The target is a bacterial YdhG-like domain-containing protein.

Target sequence: MQTIEDYIYGFEGDQQEVLLYFHDVLTSFPAVTPKIRYKIPFYYQNTWVCYLNPVKPDKIAICFLRGYEMSNEQGLLESKGRKQVLSAEFASVDEIPKKLMNEIINEALFLDETVPYKPKRNNEY

Starting antibody Fv, numbered sequentially along each chain: VH: EVQLVESGGGLVQPDGSLRLSCAVSGYSINSLGQWNWIRQTPGKGLEWVASVGSAGVTNYNPSVKGRITISRDGSKNTFYLQMNSLRAEDTAVYYCAKDYETEYGRYFDVWGQGTLVTVSS VL: DIQLTQSPSSLSASVGDRVTITCRASKSVSKNGNNYMNWYQQKPGRAPKLLIYAASNLQSGVPSRFSGSGSGTDFTLTISSLQPEDFATYYCQQASVHPLTFGQGTKVEIK

Predicted complex (target, then binder):
């Protein structure tokens, strides 16, 4: 069984650094629990909040499962044709607008804590 | 074996400053985990002060925010606590600790031996 | 902030006694089946040592006479047969929200 650590250290260079950064931010919230699901890292609080997905050749995306319920006031999240998920992708930690991403992550966690999720269909992953 | 060793404690005057260091061996602070300062005041027990993650993400107890800064230096495998505007209530033994993350929660699995900070009256 | 109140604050006991320490949280520290409560032992002049994590899981190397239970706001540490090396102060600690908080401690003394 692959652990989060095994997954992250299976990457090298900038992709590994982006994975480490987002893992660090997400797990700095004490009740946020990481778990490998569908062979990628998912992050759970009351429900599944977000996941990290490699984007070839050299990026990592952070993907918010309830993205369409979020404000996106920062303008950083894109649908990429998906119906509920919004994401942002980065090739390096230097590209990450850290203050704005922290606002987005906090909003996602607040949404999970305060607004019950009412799933429509199981194909929204 | 992961080991943490605090240094930099001592006697300091009120409103003074002090920088504590935690040297880590047997594990890279650039690897997964969070690095913590926890203090123990005489008669009051344990208080979590601050944390910094492997990628530099910080969190602070509101009780010390604005006066205390946690930082890290990956090249020295060391993290720090900068304390400013010290008060008598900051007199404590300061421990550094590493937390361990599981799917069931987090806990402090490795602690240093502590360093005493005394703020004179 | 979640305040943790331990009971009793101190106790005197003999070798072989069964010891029970409780920890009450001001708000639930449980989320989706996880109990974010840990227990530590501290001897004078030494750092705390982890005994129990996630309410009921015994840390590696800790004797089986230690056990933990509870959920929500009410948690218990039990020592089934007190040994001479168990005279120490015991702390509960919640890890559900920042700031992380500790109980005030329970000192177990020789009778």

Nothing here was measured: the structures and the effects on binding are all computed predictions.

The first step, heavy-chain Arg106Tyr, brought a decline in predicted affinity from the starting design. In CDR-H3, arginine had hydrogen-bonded to the backbone of target Thr27 and lain against Pro30. Tyrosine did both, packed on Thr27 and also bonded to the Val32 backbone. These contacts did not explain the decline, and arginine stayed.

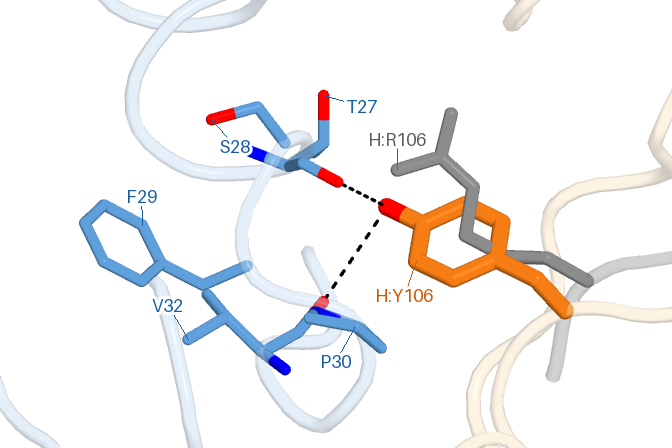
Heavy-chain Arg106Tyr near target Thr27, Pro30 and Val32, with the old side chain gray, the new one orange and target residues blue. Each close-up shows one of several predicted models, with close polar atoms joined by dashes; the discussion ignores those that don't recur across predictions.

For heavy-chain Ser54Ala + Val57Ile, the predicted outcome was a gain of affinity. In CDR-H2, alanine only grazed target Asp24, as serine had. Isoleucine preserved valine's backbone hydrogen bond to Asp24 and its packing on helix residues Tyr21, Asp24 and Val25. Its extra carbon may have filled that patch better, although neither mutation was tested alone. Both entered the running best.

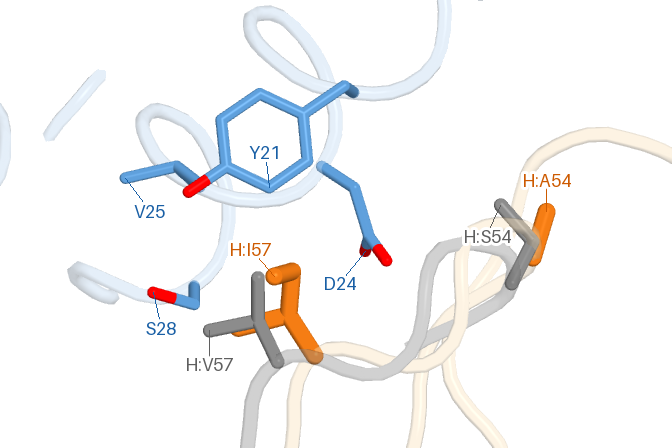
Heavy-chain Ser54Ala + Val57Ile beside target Tyr21, Asp24 and Val25.

The light-chain Ser96Pro variant was expected to bind far less tightly than the running best. Serine, in CDR-L3, had brushed target Pro30 and Ala31. Proline made a backbone hydrogen bond with Ala31, but light-chain Lys31 lost its salt bridge to target Glu113, and light-chain Asn32 and Tyr36 lost their packing. The rigid ring may have displaced neighboring CDR-L1. Serine was retained.

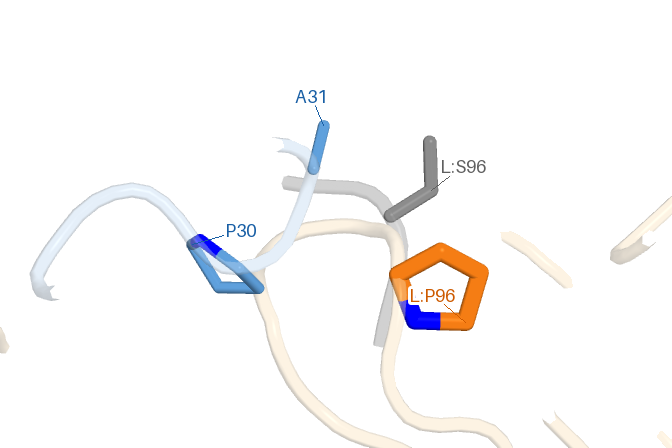
Light-chain Ser96Pro beside target Pro30 and Ala31.

With heavy-chain Gln34Thr + light-chain Ser96Trp, modelled binding was weaker than the running best's. Glutamine, in CDR-H1, had just reached target Asp24, Thr27 and Ser28, whereas the shorter threonine made no lasting contact. Tryptophan packed on target Ala31 and bonded to its backbone, while light-chain Lys31 and Asn32 lost their packing on target Ala31 and Asn46. Either mutation could have been responsible, and both were dropped.

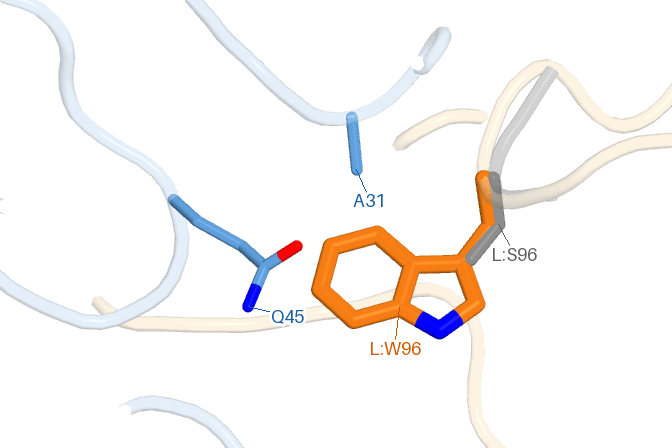
Light-chain Ser96Trp near target Ala31 and Gln45.

The computed verdict on heavy-chain Asn59Phe was greatly reduced binding. Asparagine, in CDR-H2, had hardly met target Ser28. Phenylalanine packed against it, and heavy-chain Glu101 gained a hydrogen bond to target Thr27. A large nonpolar ring may be a poor neighbor for a serine hydroxyl, but the contacts left the size of the loss unexplained. The mutation was discarded.

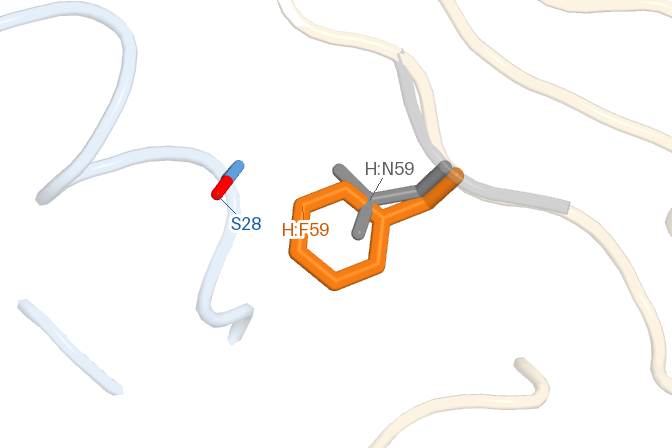
Heavy-chain Asn59Phe beside target Ser28.

Heavy-chain Leu32Phe + light-chain Ser96Arg lowered predicted affinity. Leucine, in CDR-H1, had rested on target Ile4, Glu5, Ile8 and His23, and phenylalanine extended this patch to Leu20. Arginine formed a salt bridge with target Glu113, already the partner of light-chain Lys31, which lost its packing on target Ala31. The neighboring positive charges may have competed, though the mutations' effects could not be separated. Neither was kept.

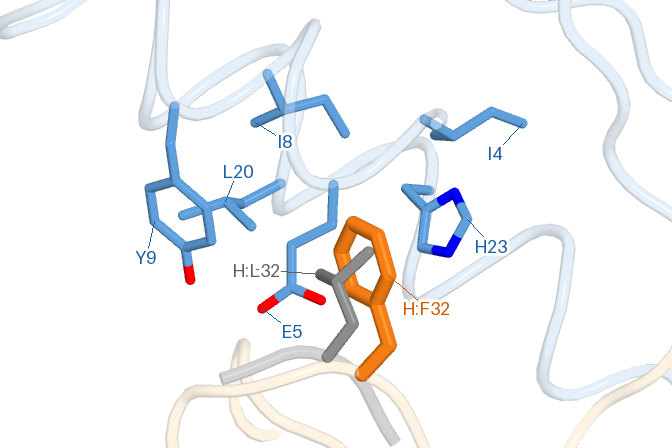
Heavy-chain Leu32Phe among target Ile4, Glu5, Ile8, Leu20 and His23.

For heavy-chain Leu32Ile + Gln34Met, the prediction was essentially no change in affinity. Isoleucine held leucine's contacts with target Ile4, Glu5 and His23 but missed Ile8. Methionine, like glutamine, merely skimmed target Asp24 and Ser28. Exchanges between side chains of similar size seemed tolerable here, and the running best stood.

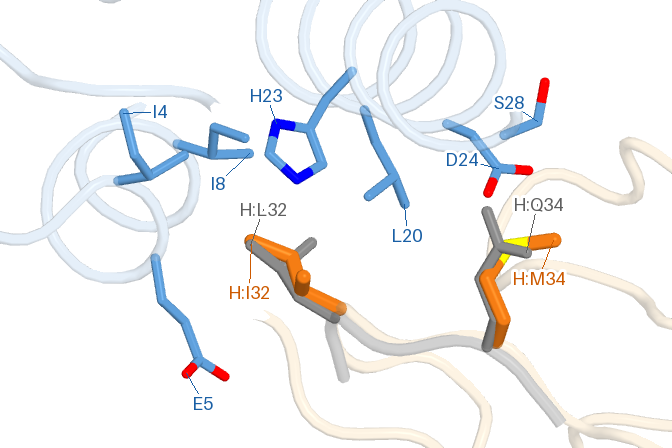
Heavy-chain Leu32Ile + Gln34Met near target Ile4, Glu5, His23, Asp24 and Ser28.

The light-chain Asn32Tyr + Ser96Lys variant was predicted to bind less tightly than the running best. Asparagine, in CDR-L1, had hydrogen-bonded to target Tyr44 and packed on Asn46. Tyrosine packed on both but gave up the bond. The new lysine found no close partner, and light-chain Lys31 again left target Ala31. Either loss may have mattered, and the pair was set aside.

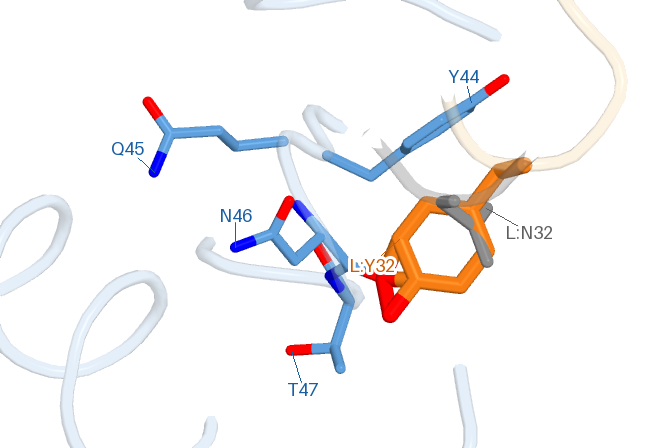
Light-chain Asn32Tyr beside target Tyr44 and Asn46.

For heavy-chain Ile57Phe, expected binding was weaker than the running best's. The backbone bond to target Asp24 survived, but the ring traded packing on Tyr21 and Asp24 for Ser28 and Asn102, keeping Val25. Although heavy-chain Gln34 now packed on target Ser28 too, the helix surface appeared better suited to a branched aliphatic side chain. Isoleucine remained.

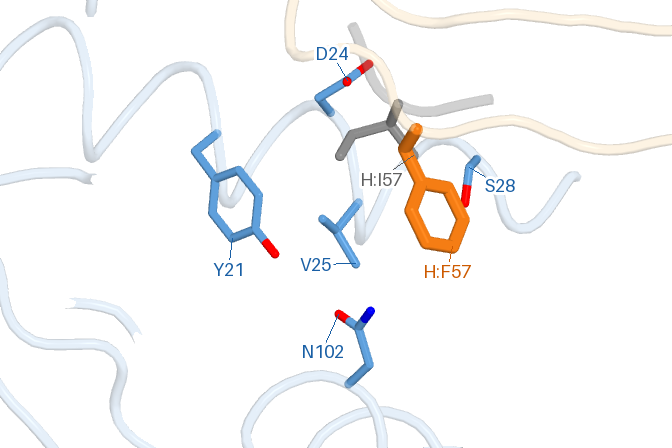
Heavy-chain Ile57Phe among target Tyr21, Asp24, Val25, Ser28 and Asn102.

The modelled verdict on light-chain His98Gln was improved binding. Histidine, in CDR-L3, had packed on target Pro30. Glutamine did likewise and added a hydrogen bond to the backbone of Ser28, which its flexible amide was probably better placed to reach. Light-chain Tyr36 gained packing on target Thr33, and heavy-chain Glu101 on target His23, though this glutamate also came close to the like-charged target Asp24. The variant became the running best.

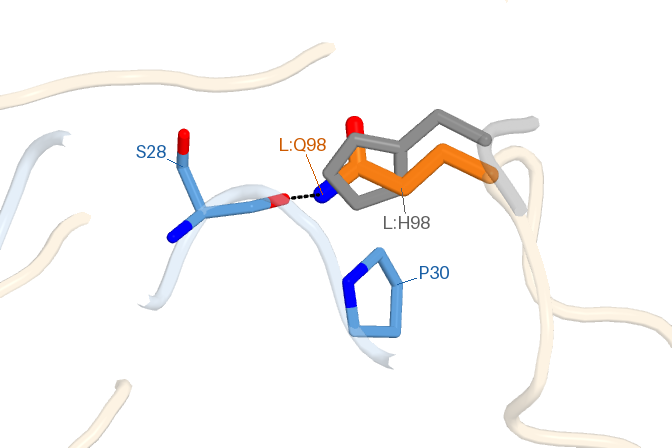
Light-chain His98Gln beside target Ser28 and Pro30.

Heavy-chain Ala55Glu + Glu101Leu produced a steep decline in predicted affinity. Alanine, in CDR-H2, had fitted against target Leu20 and Asp24, with a backbone bond to the latter. Glutamate, in CDR-H3, had packed on target His23 and Thr27. The variant could not be placed reliably on the target, so its contacts were unknown. A new carboxylate beside Asp24 was a plausible cause, as was the loss of the polar side chain at 101. Both mutations were rejected.

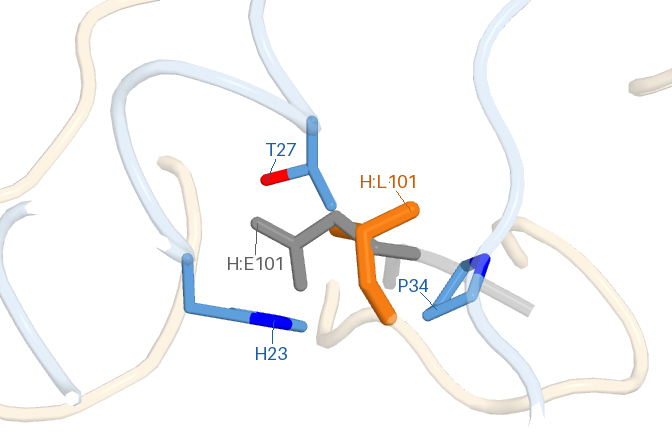
Heavy-chain Glu101Leu with target His23, Thr27 and Pro34.

For heavy-chain Gln34Lys, the computed outcome was a gain of affinity. Glutamine had by now acquired a hydrogen bond to target Asp24. Lysine formed a salt bridge with that aspartate, bonded to its backbone, and both bonded to and packed on Thr27. Its long, positively charged side chain probably suited an acidic spot that heavy-chain Glu101 also approached. Lysine was carried forward.

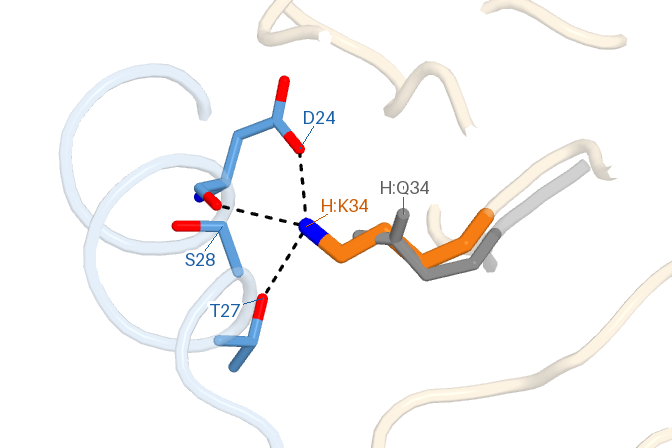
Heavy-chain Gln34Lys beside target Asp24, Thr27 and Ser28.

The light-chain Lys31Asp variant was expected to bind less tightly than the running best. Lysine had packed on target Ala31 and paired with Glu113, whereas aspartate bonded to and packed on Tyr44. The pose shifted, bringing heavy-chain Ile57 and Asn59 onto target Ser28 while CDR-H1 lost contacts with target Ile4, Glu5 and Tyr9. Reversing the charge seemed to have removed an anchor for the wider interface, and lysine stayed.

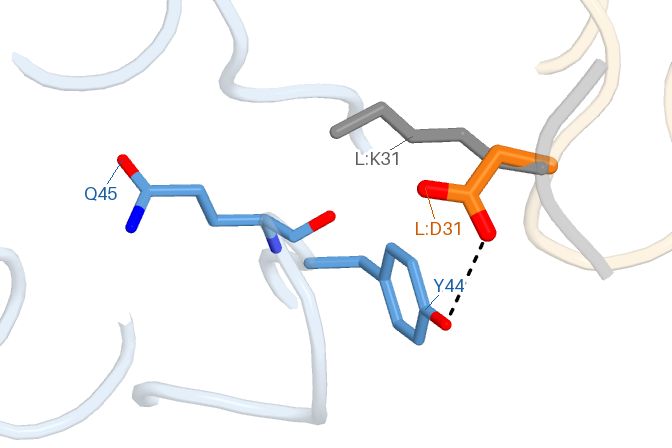
Light-chain Lys31Asp near target Tyr44 and Gln45, with the old binder laid onto the new pose.

With heavy-chain Asn59Thr + light-chain Ser96Met, predicted binding was on par with the running best's. Threonine stayed at the fringe of target Ser28, like asparagine. Methionine lacked the backbone bond that serine had by then formed with target Ala31, while light-chain Lys31 gained packing on target Asn46. These changes may have offset each other, and neither mutation was adopted.

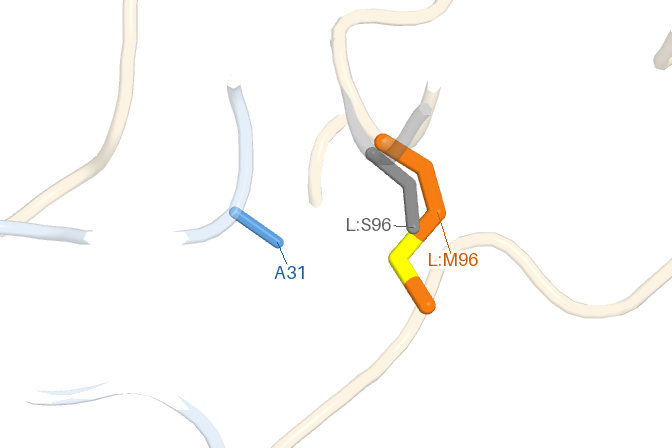
Light-chain Ser96Met beside target Ala31.

The computed verdict on heavy-chain Gly56His + Arg106Asn was roughly unchanged binding. Histidine kept glycine's hydrogen bond to target Asp24, made through the backbone, but asparagine lost arginine's hold on target Thr27. Heavy-chain Leu32 gained a bond to target Glu5, and heavy-chain Lys34 and Asn59 bonded to target Ser28. Heavy-chain Tyr27 let go of target Glu5, and heavy-chain Glu101 withdrew from target Asp24 and Thr27. The exchanges apparently balanced, and the running best was unaltered.

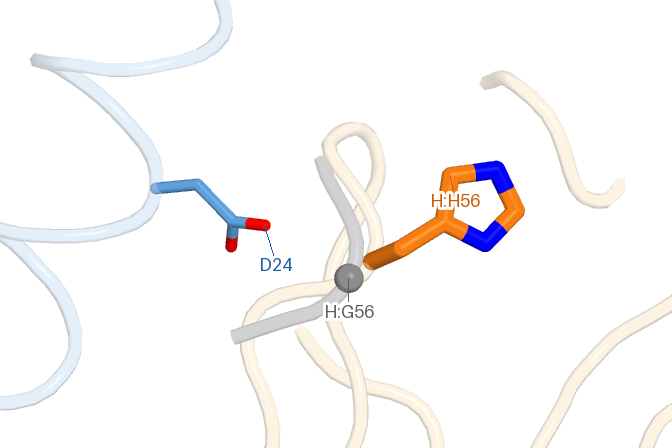
Heavy-chain Gly56His beside target Asp24.

The best design overall carried heavy-chain Gln34Lys + Ser54Ala + Val57Ile and light-chain His98Gln. It was predicted to bind far more strongly than the starting design, with a confidently modelled interface.

Final sequence: VH: EVQLVESGGGLVQPDGSLRLSCAVSGYSINSLGKWNWIRQTPGKGLEWVASVGAAGITNYNPSVKGRITISRDGSKNTFYLQMNSLRAEDTAVYYCAKDYETEYGRYFDVWGQGTLVTVSS VL: DIQLTQSPSSLSASVGDRVTITCRASKSVSKNGNNYMNWYQQKPGRAPKLLIYAASNLQSGVPSRFSGSGSGTDFTLTISSLQPEDFATYYCQQASVQPLTFGQGTKVEIK

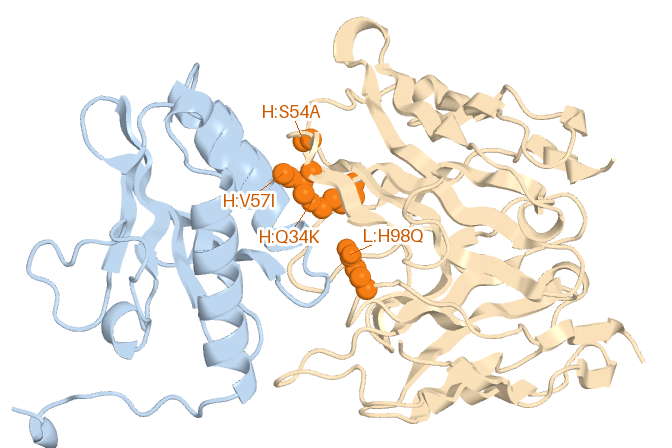
The final complex, with the target pale blue, the binder pale orange and side chains that differ from the start as orange spheres.

For this target, the predictions favored a binder centered on the helix from Leu20 to Ser28. Target Asp24 took backbone hydrogen bonds from heavy-chain positions 55 to 57 and a salt bridge from lysine at heavy-chain 34. The surrounding surfaces suited aliphatic side chains: isoleucine at heavy-chain 57 against target Tyr21 and Val25, and leucine or isoleucine at heavy-chain 32 against target Ile4 and His23. Glutamine at light-chain 98 satisfied the target Ser28 backbone while covering Pro30. Farther out, lysine at light-chain 31 paired with target Glu113, and glutamate at heavy-chain 103 with target Lys35.

The predictions disfavored aromatic rings at heavy-chain 57, 59 and 106, proline at light-chain 96 and aspartate at light-chain 31. Less certainly, since these mutations came in pairs, they argued against tryptophan or a positive charge at light-chain 96, and against replacing the small heavy-chain Ala55 and polar heavy-chain Glu101. Added contacts alone were a poor guide, and the clearest predicted gains came from matching a side chain's charge or hydrogen bonding to a specific partner on the target.